The starting nanobody covered a strand-rich surface around the N terminus of its target, the archaeal large ribosomal subunit protein eL31. All structures and outcomes described here came from computational prediction, and none was measured in an assay.

Target sequence: MERVYTIPLRNVKDIKRTIRAPRAIREIKIFLTKHMKASEVKIDESVNHAIWARGIQKIPSKITVKAVKDDDGVVTATLAE

Starting nanobody: QVQLVESGGGSVQAGGSLRLSCAASGTTFYNYVVGWFRQAPGKEREGVAALNARQDLTYYADSVKGRFTVSLDNAKNTVYLQMNSLKPEDTALYYCAAFLDETYVTLEQGEYAYWGQGTQVTVSA

Predicted structure:
Amino acid sequence: MERVYTIPLRNVKDIKRTIRAPRAIREIKIFLTKHMKASEVKIDESVNHAIWARGIQKIPSKITVKAVKDDDGVVTATLAE
Amino acid sequence: QVQLVESGGGSVQAGGSLRLSCAASGTTFYNYVVGWFRQAPGKEREGVAALNARQDLTYYADSVKGRFTVSLDNAKNTVYLQMNSLKPEDTALYYCAAFLDETYVTLEQGEYAYWGQGTQVTVSA
């Protein structure tokens, strides 16, 4: 099962600057777990790079990912342009 | 209930452009995910582009990215596929498809509930 989502990350800007990038990754995992009923979410390097591109404090307001769920319920997210 | 009618197909030389249209009756496209699919002879039907207007979300297959653009005209309840820089490999029967509003788009045809009859696009060298 393959879906493309645009995931809002504006809520991450309400938290401490030093943990924004790790929290953005966590928010992406929470989003995909909920919307795809994932047993596990794996974040590809492309997504991680996009979140960290301007450092730990400057994250994008949203991110678009391609999410592929396998037969075991594991969702892998890659960056969609 | 929901009926989709494609138009705008035809023959064009490589490098040319065409715009396909998909008109809906029985509902509004704004509430649906709309996809374009194509099938060349002897090949499996493949997703080309998808649009979720409510989410302002579009997605394209790698083979058409940068050349094709999907859009919605709400007033006309019509989705367009603008195809530029056409290649012979783009020759196929093109289908419009839709399914009820979701928070995503997909190029997987199995998620699409309503299908048009298809319009032929032929690109000659």

Residues were numbered sequentially along each chain, without an antibody scheme. In CDR3, V105 shared a backbone hydrogen bond with target V4, T106 and E108 bonded to the backbone of target E2, and Y104 and E111 engaged target R3. In CDR2, L57 and Y59 lay against target V4. Each trial was built on and compared with the reference, the best design up to that point.

In trial 1, once Y59F, V105M and E108F were in the sequence, predicted affinity was far lower. Y59 had rested on target V4 and A80, V105 on target V4, and E108 on target M1 and E2. The variant could not be placed reliably. Phenylalanine cannot make the side-chain hydrogen bond of E108, which may have contributed.

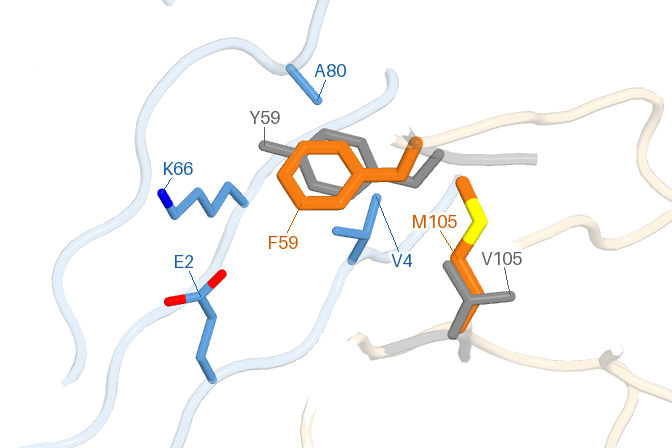
Y59F and V105M are shown with target E2, V4, K66 and A80, with old side chains gray, new ones orange and target residues blue. These views use one predicted model apiece and draw its polar contacts as dashes; a bond that most other predictions lack is treated as absent in the text.

For L100R and V105A, trial 2 computed weaker binding. Position 100 had no persistent contact in either form. Alanine kept the backbone bond to target V4 but lost valine's packing there, a plausible cost despite new contacts of L57 with target T6 and Y59 with target E2.

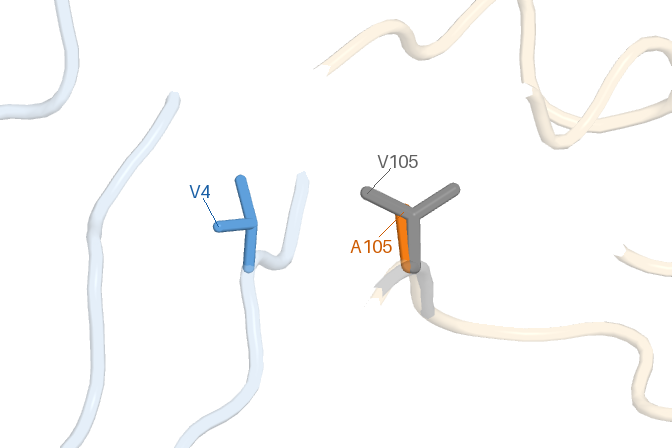
V105A is shown with target V4.

The Y104R, V105Y and E108L variant of trial 3 lost much of its predicted affinity. Y104 had lain against target R3 and Y5 and hydrogen-bonded to the former. No dependable pose emerged, but arginine could have repelled target R3, and the other mutations could have disturbed contacts along the same strand.

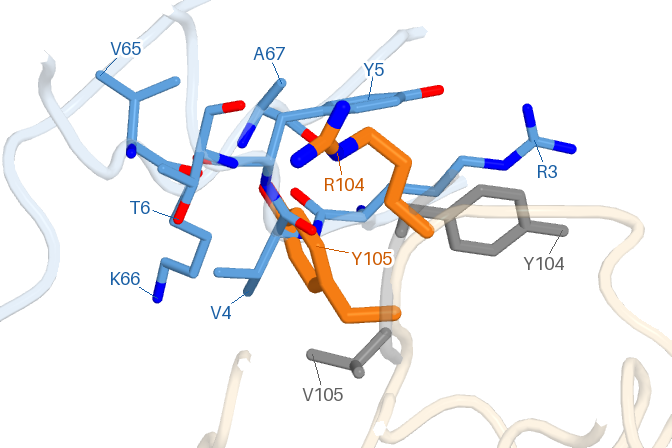
Y104R and V105Y are overlaid on the earlier pose, near target R3, V4, Y5 and K66.

With L57V, Y59F and Y104F in place in trial 4, expected affinity was much lower. Together they shortened the side chain on target V4 and Y5 and removed both tyrosine hydroxyls, including the one near target R3. The complex was too uncertain to show which loss mattered.

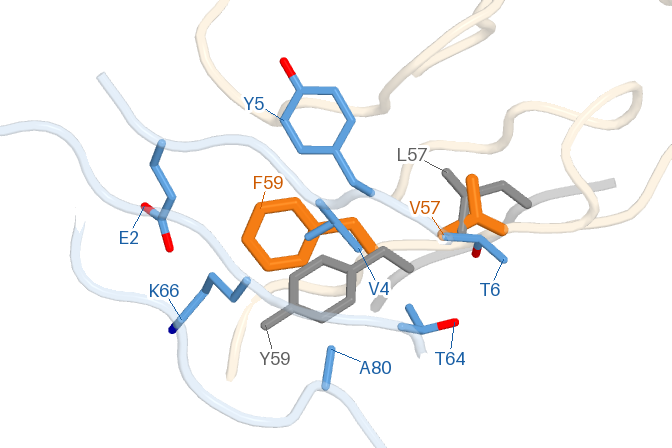
Y59F and L57V are shown with target V4, Y5 and A80.

Trial 5, with Y59N, E108D and E111D, gave weaker computed binding. N59 stayed on target V4 and bonded to target E2 but left target A80. D111 preserved the salt bridge to target R3, whereas D108 only grazed target M1, suggesting that aspartate was too short to replace glutamate there.

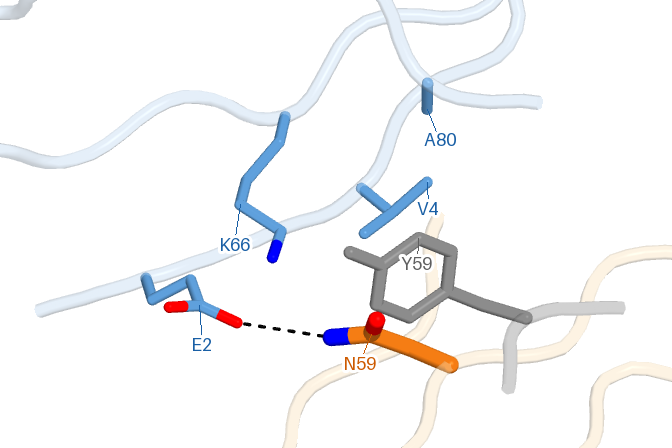
Y59N is shown with target E2, V4, K66 and A80.

In trial 6, the Y59W, D101E and T103W variant gained predicted affinity and replaced the starting design as the reference. T103 had only brushed target Y5 and H35, whereas W103 packed against both and reached target F31. W59 retained target V4 and exchanged target A80 for K66, while position 101 remained without a steady contact. An indole spanning aromatic residues of the target's strand and helix was the likeliest explanation, although it was not tested alone.

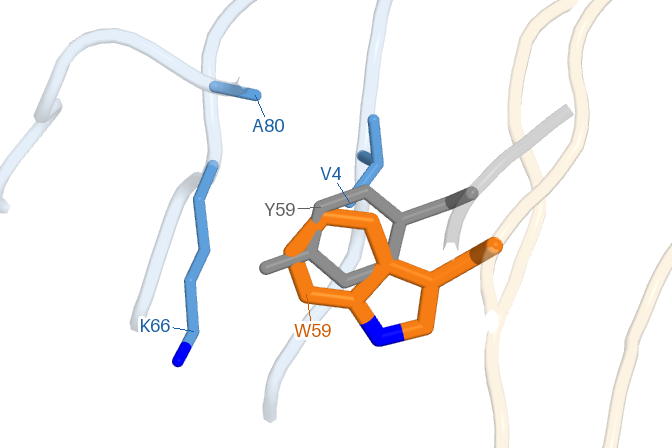
Y59W is shown with target V4, K66 and A80.

Once W103Q and Y104L were introduced in trial 7, modelled affinity was far lower. Both rings facing target R3, Y5, F31 and H35 were gone, and no reliable pose remained. The smaller replacements probably could not cover that surface.

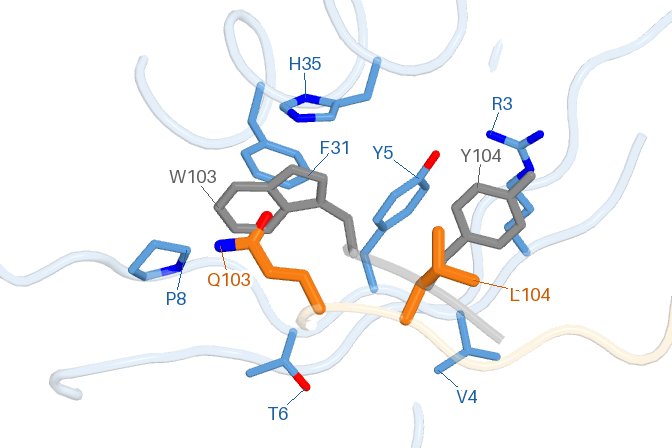
W103Q and Y104L are shown with target R3, Y5, F31 and H35.

Computed binding for L57F and E111W, in trial 8, was much weaker. L57 had sat against target V4 and Y5, and E111 had paired with target R3. Crowding or the lost charge may have been responsible, but the new contacts could not be determined.

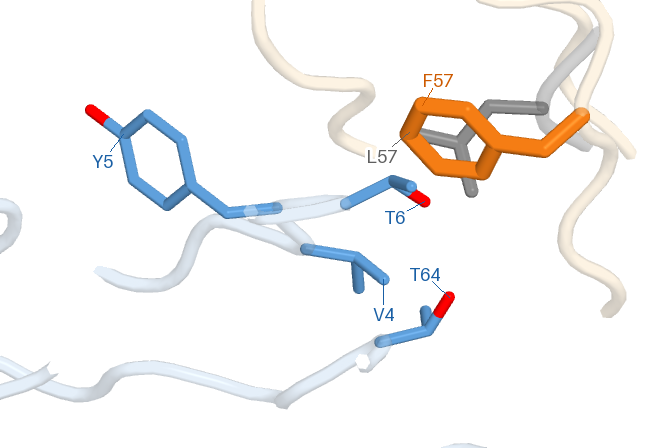
L57F is shown with target V4, Y5, T6 and T64.

The W59Y and Y104W variant of trial 9 roughly kept its predicted affinity and was not carried forward. Y59 returned to target V4 and A80, and W104 covered target R3 and Y5 without the hydrogen bond. E108 lost its packing on target M1 and E111 its salt bridge to target R3. A new bridge from D56 to target K62 may have compensated.

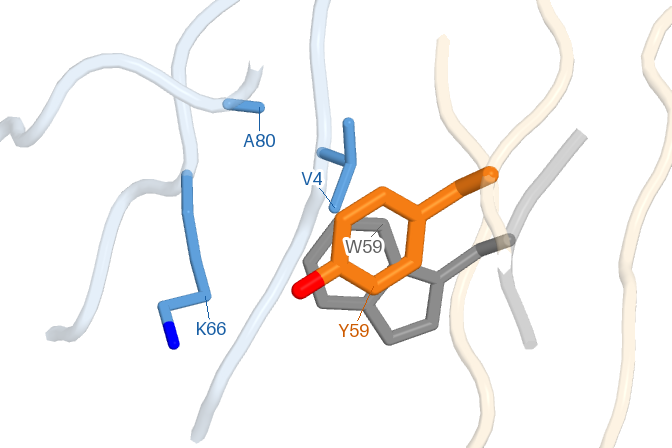
W59Y is shown with target V4, K66 and A80.

With W59M and W103Y in the sequence in trial 10, expected affinity was lower. Y103 touched target Y5 and H35 but no longer F31, consistent with a need for the larger ring. However, M59 also traded target K66 for E2, and E108 stopped packing on target E2, so the cause was not isolated.

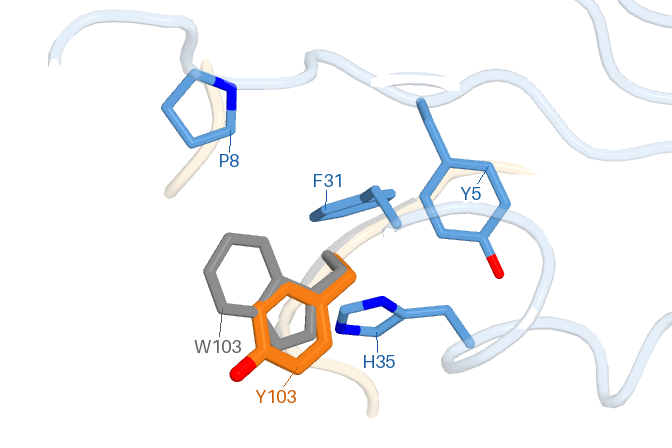
W103Y is shown with target Y5, P8, F31 and H35.

For E108M and E111Y, the prediction in trial 11 was weaker binding. Methionine still lay on target M1 and E2 but made no hydrogen bond. Y111 merely skimmed the target's N terminus, and target R3 lost both the salt bridge and its bond to Y104. Packing alone apparently could not replace these polar interactions.

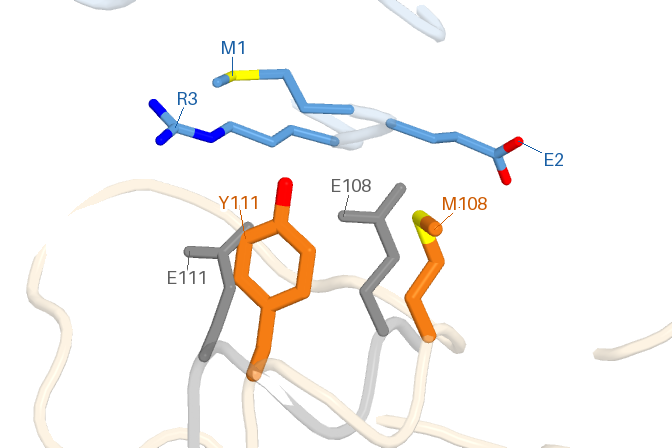
E108M and E111Y are shown with target M1, E2 and R3.

The L57S, Y104F and E111D variant lost modelled affinity in trial 12. Serine gave up target V4 and Y5 for a marginal contact with target T6. F104 kept its packing but not its bond to target R3. D111 made no stable contact, unlike in trial 5, suggesting that the shorter acid reached that arginine less reliably.

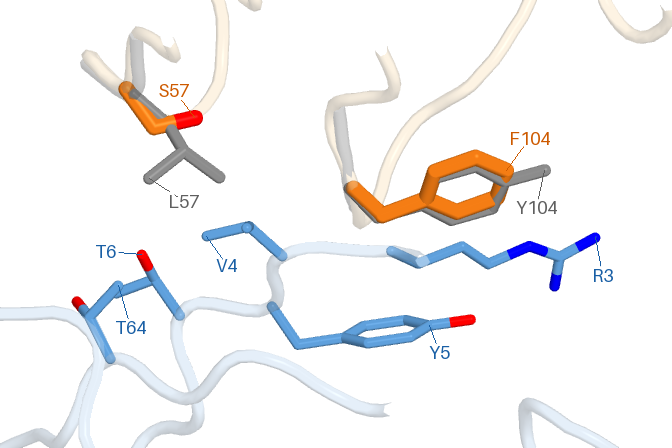
Y104F and L57S are shown with target R3, V4, Y5 and T6.

In trial 13, once L57V and W59N were present, predicted affinity was lower. Both smaller residues still met target V4, but position 57 lost target Y5 and position 59 lost target K66, while E108 ceased packing on target E2. Reduced coverage was a plausible cause.

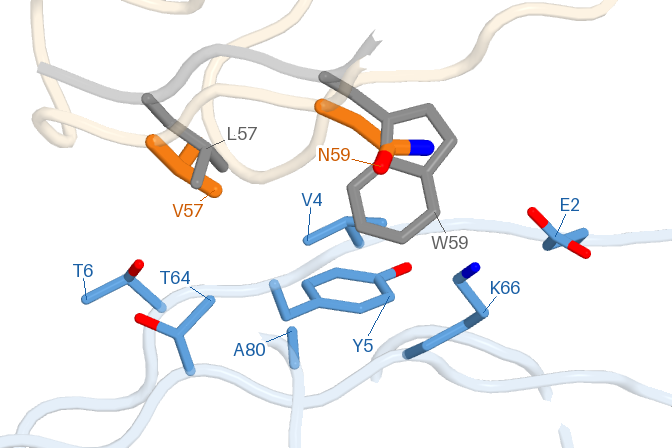
L57V and W59N are shown with target V4, Y5 and K66.

Trial 14 combined L57V, Y104S and T106D, and computed binding was far weaker. Serine removed the ring from target R3 and Y5, and aspartate put a negative charge where T106 had bonded to the backbone of acidic target E2. Without a trustworthy pose, these effects could not be separated from the shortening at position 57.

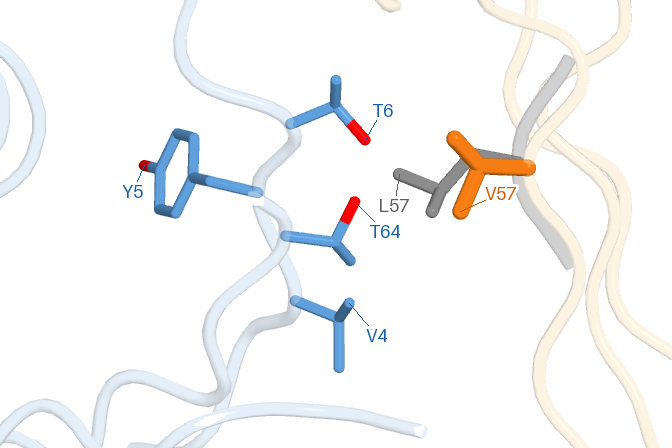
L57V is overlaid on the earlier pose, near target V4, Y5, T6 and T64.

The L57Q, Y104V and T106I variant of trial 15 suffered a large loss of predicted affinity. It lacked the leucine beside target V4, the ring beside target R3 and the hydroxyl beside target E2. Any of these could have mattered, and its placement was unresolved.

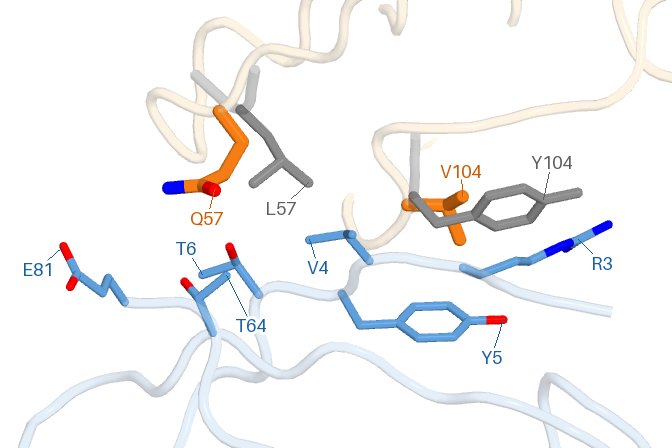
L57Q and Y104V are shown with target R3, V4, Y5 and T64.

After L57M, Y104W and E108D were introduced in trial 16, expected affinity was much lower. No new contacts could be assigned with confidence. W104 had been tolerated in trial 9, whereas D108 had lost hold of target E2 in trial 5, so the shorter acid was a suspect, as was the combination itself.

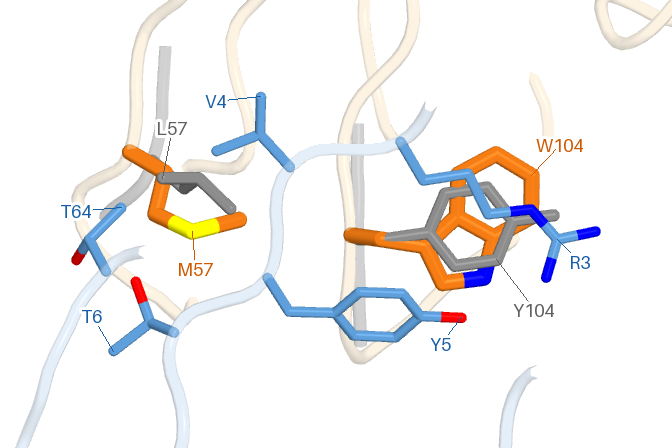
L57M and Y104W are shown with target R3, V4, Y5 and T6.

For L57H and V105E, trial 17 computed tighter binding, and this variant became the reference. Position 57 moved from target V4 and Y5 to target T64 and E81, polar neighbors that may suit histidine. E105 kept both the backbone bond and the packing with target V4. Elsewhere, Q55 met target T6, and W103 gained a backbone bond to target T6 and contact with target P8. Longer strand pairing may explain the gain, but neither mutation was tested alone.

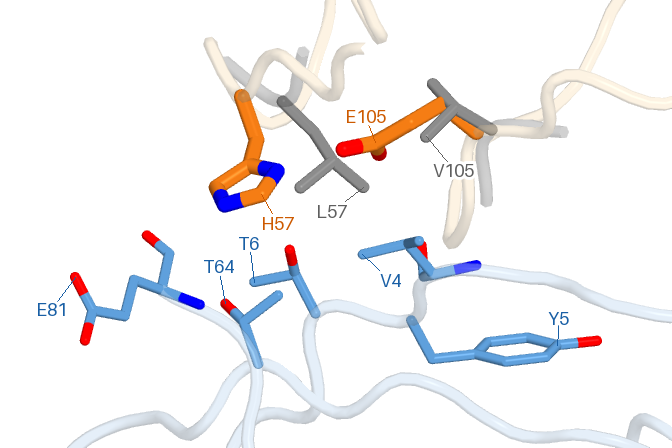
L57H and V105E are shown with target V4, T6, T64 and E81.

In trial 18, the W59Y, W103I and Y104F variant lost much of its modelled affinity. I103 retained target Y5 and H35 but lost target P8, F31 and the backbone bond to target T6. F104 no longer bonded to target R3, and Y59, Q55 and H57 lost target A80, T6 and T64, respectively. These widespread losses suggested that both loops had loosened.

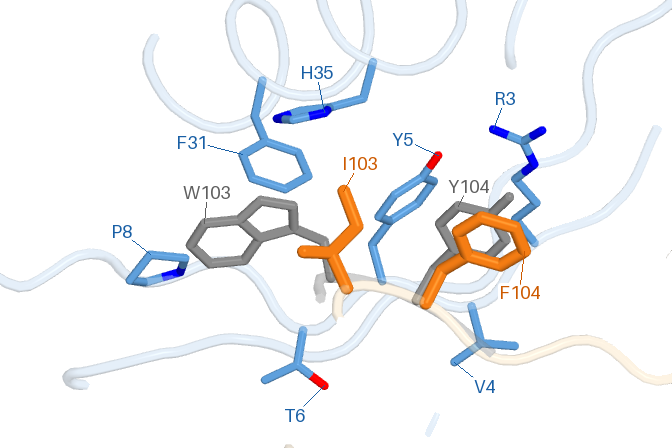
W103I and Y104F are shown with target R3, Y5, P8, F31 and H35.

The best design was that of trial 17, carrying L57H, Y59W, D101E, T103W and V105E. It was predicted to bind far better than the starting nanobody, with moderate confidence in its interface.

Final sequence: QVQLVESGGGSVQAGGSLRLSCAASGTTFYNYVVGWFRQAPGKEREGVAALNARQDHTWYADSVKGRFTVSLDNAKNTVYLQMNSLKPEDTALYYCAAFLEEWYETLEQGEYAYWGQGTQVTVSA

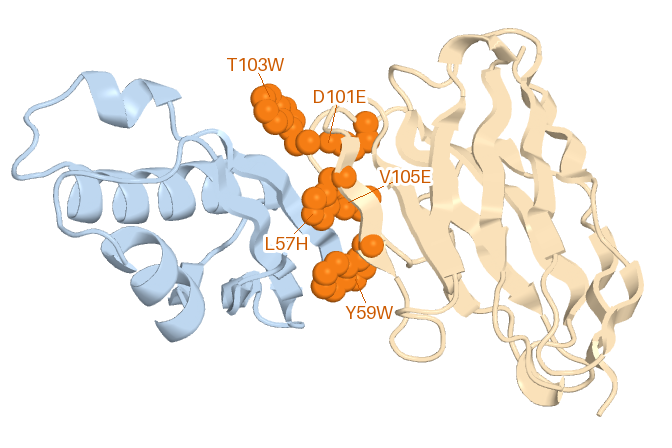
The final complex is shown with the target pale blue, the binder pale orange and side chains that differ from the start as orange spheres.

Overall, the predictions favored a CDR3 that paired with the target's N-terminal strand, with tryptophan at 103 covering target Y5, P8, F31 and H35. Position 104 was best served by an aromatic ring on target R3 and Y5, with tyrosine adding a hydrogen bond, and position 105 by a side chain large enough to pack on target V4. Threonine at 106 and glutamate at 108 suited the backbone of target E2, and glutamate at 111 suited the charge of target R3. In CDR2, the predictions favored a large aromatic residue at 59 over target V4 and, together with E105, histidine at 57 against target T64 and E81. They disfavored variants that shrank 57, 59 or 103, removed the ring at 104, or replaced the glutamates at 108 and 111 with shorter or uncharged residues, although each of these changes was tested only in combination.